A tryptophan, set beside a phenylalanine on a helix, was the landmark of this site on a ferredoxin from Chloroflexota. The binder was a 93-residue helical minibinder. All structures and changes in binding described here were computed, and none was measured.

Target sequence: MPTITYVRENVQVQVEPGDSVRYPALENDVPIYCGITKLANCHGNGVCGTDRVAVSPKENTNELTFMEKFWLSKDLKKNPNMRLACQVKVFGDVQVETQCK

Starting binder: HLLDLKRYKSKRGRRLVMKAKILMLMIQSYRNMLLRAESNYRDYMAENSSGDARREITDFFNFMRDFMDRQMALHRAELERVLPLVREELAKQ

Co-folded model of the target and the binder:
């Protein structure tokens, strides 16, 4: 079973293959939404691009989705590991770095 | 000003002011998301000449704009309900 490690929060969660990063983060109070976007977001449907996380290694995740390419085009130039927590699916152990303070 | 928290003595007044402030921040957050989406849409259209790719991104952008507009409208409507209550609480003082 894959383990998601939220490195800044020192939280590890075992998940099923194909699970997203979003729900385990919310269940464990890991801050994937920054500030007011905790309230003003798109509830994981990918249309608003607010749940940004860095995820590695890429080999243990799905390919970038269309929504990720759209929302993260500028972010990916600075960090190629940027993902949207609602869009990334996990198939092996990953490290997740939240982008909120 | 009307939303200056210090002007309100009651817990109800302060709660209503905070709700109004949160609603205003939520509306601004959706506006900012839409501005970012418009910038990304322009960049995508400038970089892509495929008719299918351009049609696909345009459909997504329109869907997202409609979603953001509906969220902003919902929160504006709630703000319009809250502001009279804020004024009532101030008037009691």

That tryptophan, W71, formed a hydrophobic patch with target F66, M67 and F70. The site also took in loop residues A40 to C42 and G46 to T50, plus a helical stretch around I36. Binder helix 1 ran from target I36 across to K74, while helix 2 covered the patch and target V47.

In round 1, the model estimated that M33L diminished binding. Binder M33, on helix 1, had rested against target C48 and T50, and the leucine variant could not be placed with confidence. A shorter side chain that branches earlier may fit poorly against this loop.

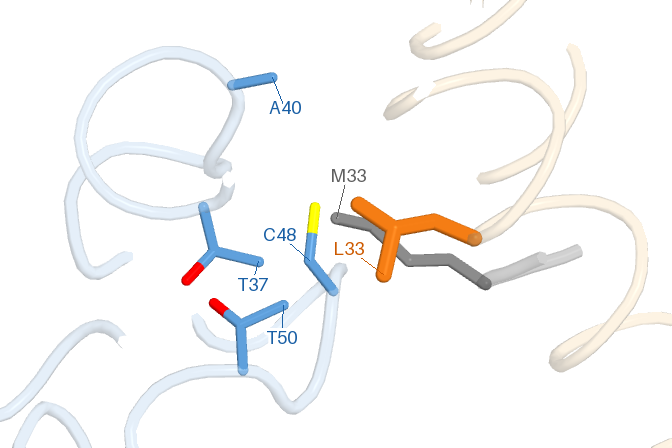
M33L near target T37, A40, C48 and T50, with the old side chain in gray, the new one in orange and target residues in blue. These views use one predicted model apiece and draw its polar contacts as dashes; the text counts only contacts that most of the models share.

Binding-wise, the M26W variant of round 2 was predicted to be impaired. This helix 1 methionine had nestled among target I36, L39 and A40. No reliable complex emerged with tryptophan, so I can only infer that the rigid indole was too bulky there.

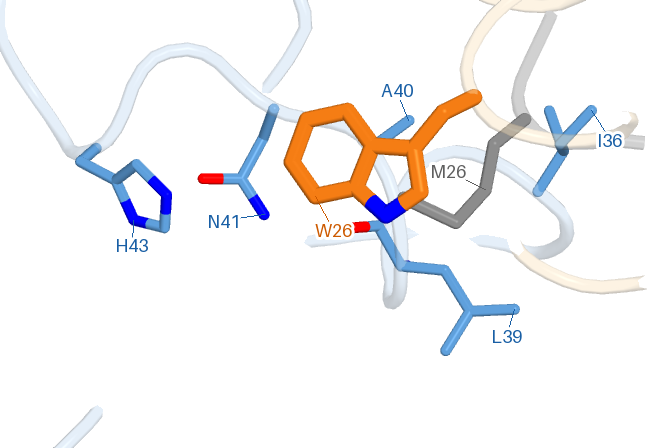
M26W beside target I36, L39, A40, N41 and H43.

With S29I installed in round 3, the design was expected to be an inferior binder. The helix 1 serine had only grazed target I36, T37 and A40, and the variant's placement was uncertain. Light contact need not mean there is room for a larger, branched residue.

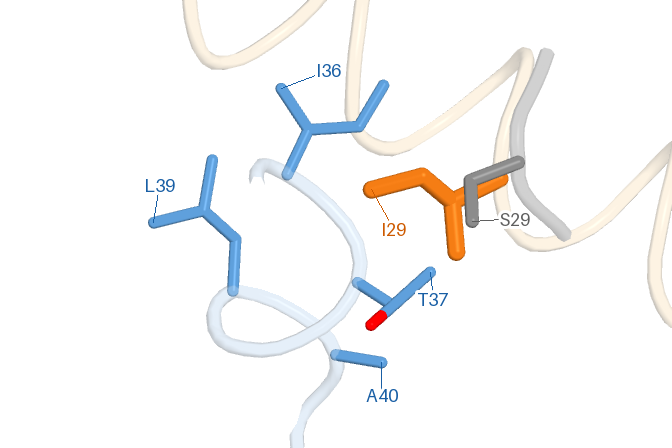
S29I with target I36, T37, L39 and A40.

Against the target, round 4's M64V variant was predicted to perform better than the running best. On helix 2, methionine had touched target V47, F70 and W71, whereas valine kept V47 and W71. The contacts alone did not explain the gain, though a compact side chain has less flexibility to lose on binding. M64V was carried forward.

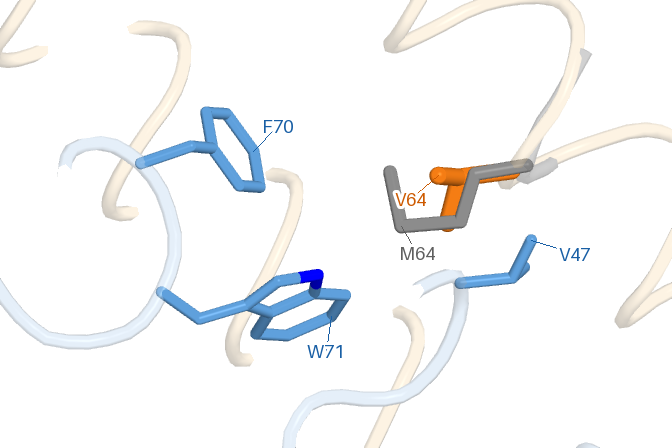
M64V among target V47, F70 and W71.

For round 5, the model estimated that I57L left binding about the same. The helix 2 isoleucine had met target F66 and F70. Leucine reached only F70, which binder Y44 now touched too, perhaps offsetting the loss. I57 stayed.

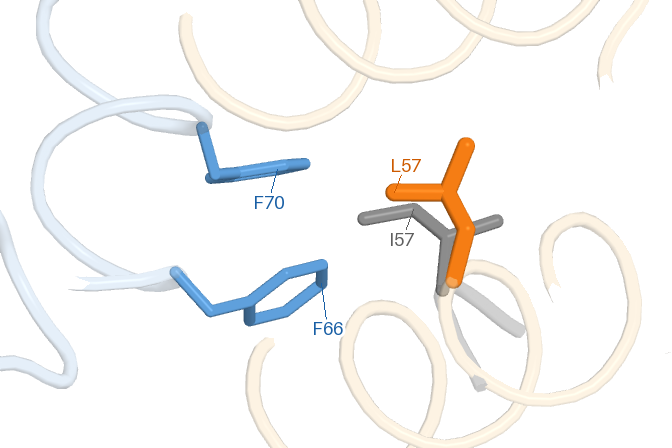
I57L next to target F66 and F70.

Predicted binding improved with M33Q in round 6. In the running best, methionine had lain against target A40, C48 and T50. Glutamine kept T50 and hydrogen-bonded to the A40 backbone, while binder R36 gained a salt bridge to target D75. Taken with M33L, this suggested that the position suits a long, slender side chain, especially one whose polar tip can pair with loop backbone. M33Q joined the running best.

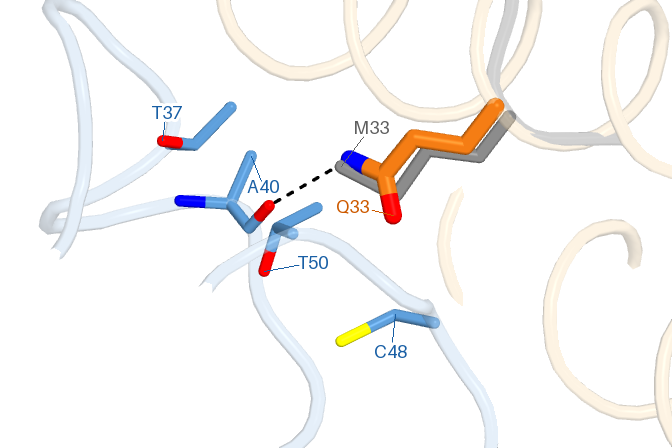
M33Q with target T37, A40, C48 and T50.

With E56M in place, round 7 gave a roughly equivalent binder in the prediction. Both side chains leaned on target F66 from helix 2, so the methylenes of glutamate may already have supplied the useful contact. The substitution was not kept.

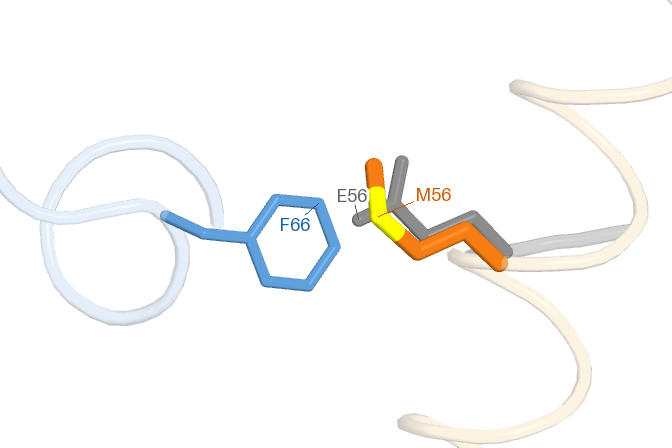
E56M beside target F66.

Round 8's R15E variant was modelled as on par with the running best. Neither residue at this helix 1 position held a lasting contact with the target, which probably explains why reversing the charge mattered so little. R15 remained.

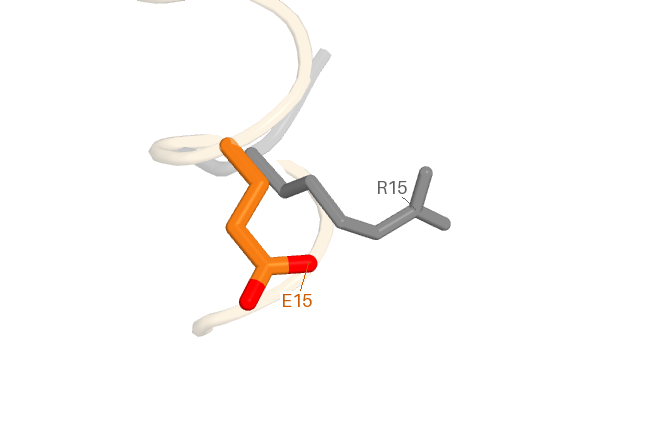
R15E, with no target residue near enough to be drawn.

In round 9, the model estimated that Y30H weakened binding. Histidine preserved this helix 1 position's contact with target A40 but lost tyrosine's hydrogen bond to the N41 backbone. Binder Q33 also switched its backbone partner from target A40 to C48, and binder R36 lost its bond to target G49. The longer phenol apparently helped hold the helix in register with the loops.

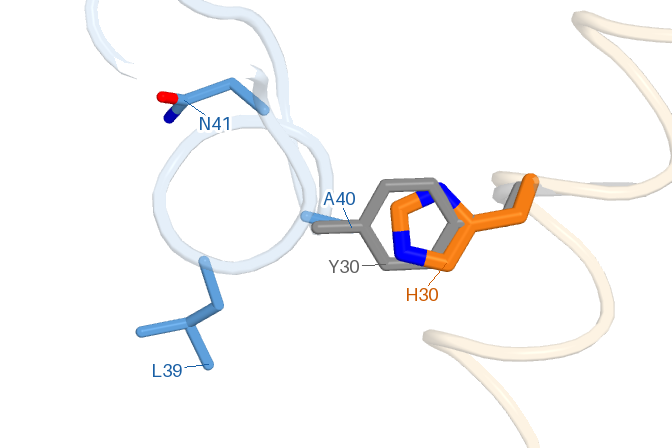
Y30H near target L39, A40 and N41.

Binding-wise, round 10's A37Y variant was computed to be severely impaired. The helix 1 alanine had sat directly against target F70 and W71, and no dependable arrangement was found with tyrosine. Most likely the target's rings left space for little more than a methyl group.

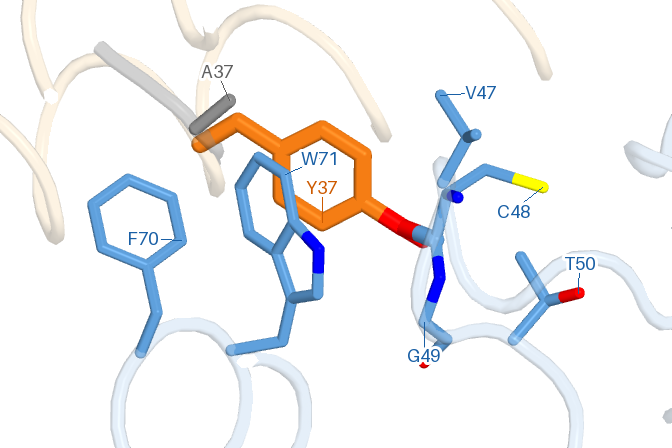
A37Y with target F70, W71 and the V47 to T50 loop.

With R36V installed in round 11, the design was expected to bind about equally well. On helix 1, arginine had hydrogen-bonded to the backbone of target G49 and W71 and paired with D75. Valine retained only the packing on W71, but also removed a positive charge near target R52, so relief of repulsion may have balanced the lost bonds. R36 stayed.

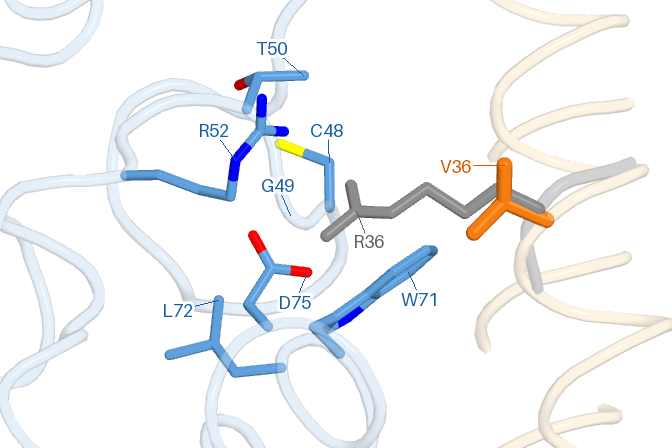
R36V among target residues including G49, R52, W71 and D75.

Against the target, the Y41F variant of round 12 was predicted to match the running best. Either ring merely brushed target F70 from helix 1, suggesting that the hydroxyl contributed little. Binder V64 picked up contact with target V47 in this model, but the substitution was not adopted.

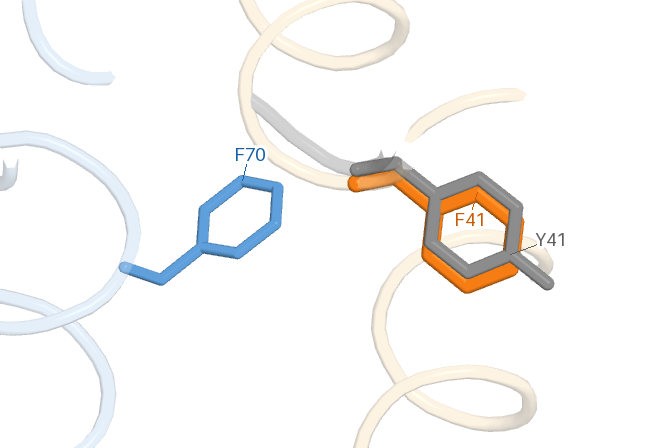
Y41F beside target F70.

The model estimated that L25Y, in round 13, sharply diminished binding. Leucine and tyrosine both contacted target I36 from helix 1, so the contacts left this large drop unexplained.

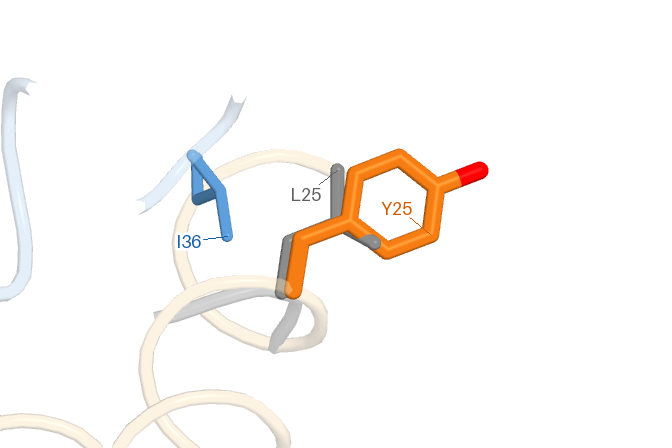
L25Y next to target I36.

Predicted binding was essentially unchanged for F60Y in round 14. The helix 2 ring still lay against target F66, M67 and F70, and tyrosine added hydrogen bonds to W71 and the G46 backbone. Binder V64 also gained contact with target V47. Stripping water from a hydroxyl can cost as much as its new bonds return, which may be what happened. F60 was retained.

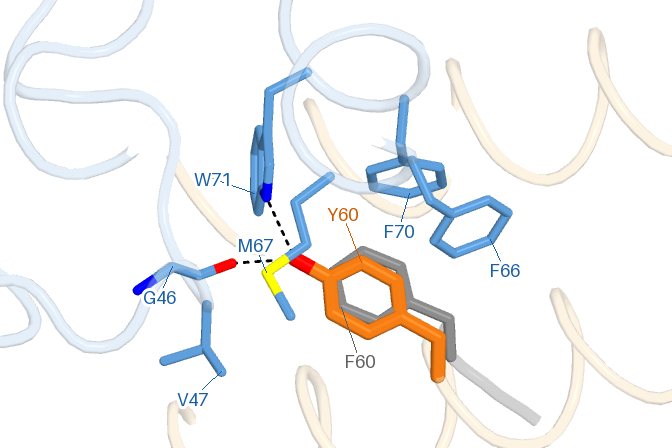
F60Y among target G46, V47, F66, M67, F70 and W71.

With D43P installed in round 15, the design was predicted to be a far inferior binder. Aspartate had formed a salt bridge with target K74, while proline made no stable contact, and binder N40 lost its hydrogen bond to K74 as well. New contacts from binder Y44 to target K69 and F70, and from binder E47 to target K77, did not compensate. Lacking a backbone NH, proline probably also distorted helix 1.

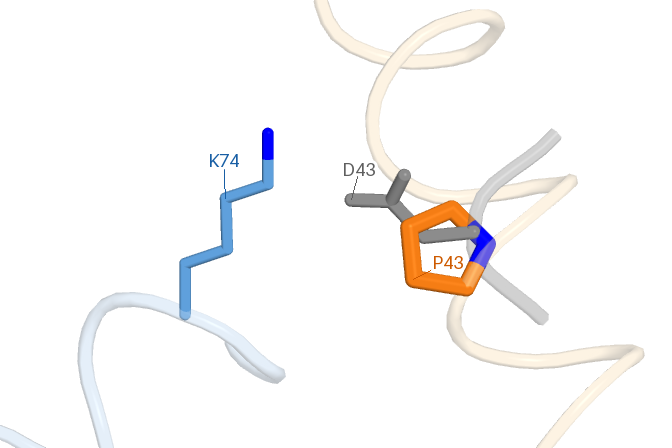
D43P near target K74.

Against the target, round 16's Y44M variant was computed to outperform the running best. Tyrosine had made no consistent contact from this helix 1 position, whereas methionine settled onto target F70, plausibly because a flexible chain could adapt to the ring. Binder F60 and V64 gained contact with target W71 and V47 respectively, while binder I57 let go of F70. Y44M was kept.

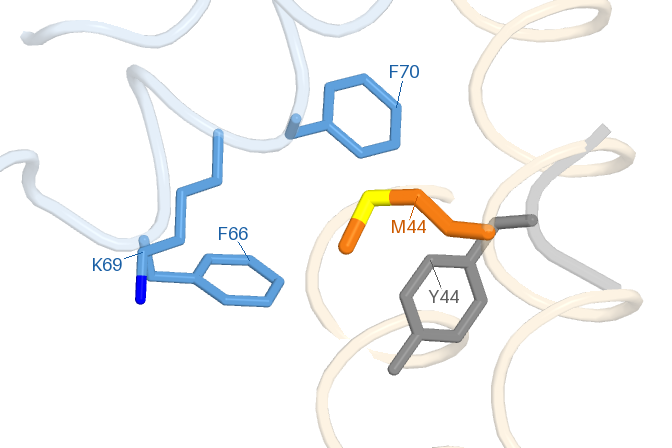
Y44M with target F66, K69 and F70.

The best design overall combined M33Q, Y44M and M64V. It ranked far above the start in predicted binding, and its interface was modelled with confidence.

Final binder: HLLDLKRYKSKRGRRLVMKAKILMLMIQSYRNQLLRAESNYRDMMAENSSGDARREITDFFNFVRDFMDRQMALHRAELERVLPLVREELAKQ

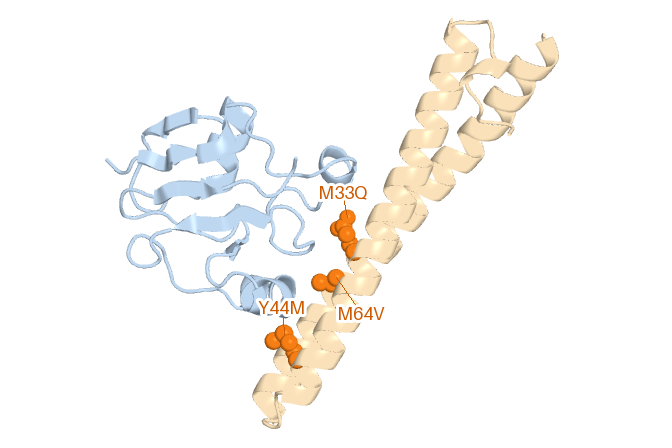
The whole final complex, with the target in pale blue, the binder in pale orange and the side chains that differ from the start as orange spheres.

For this target, the predictions favored closely fitted hydrophobic cover over F66, F70, W71 and V47. On the binder, that meant a tiny residue at 37, a flexible methionine at 44, an aromatic ring at 60 and a compact valine at 64. Binder F63, F67 and M68 covered target C42, V47 and C48, but were never varied.

Along the target's loop backbone, the predictions favored hydrogen-bonding side chains with enough reach, namely binder Y30 and Q33. Around target I36 they preferred binder L25, M26 and a small S29, and opposite target K74 the best design kept the polar S39 and N40 and the acidic D43. Binder positions 15, 36, 41, 56 and 57 each tolerated the one alternative tried. The changes to avoid, by these predictions, were large aromatics at 25, 26 or 37, isoleucine at 29, histidine at 30, leucine at 33 and proline at 43.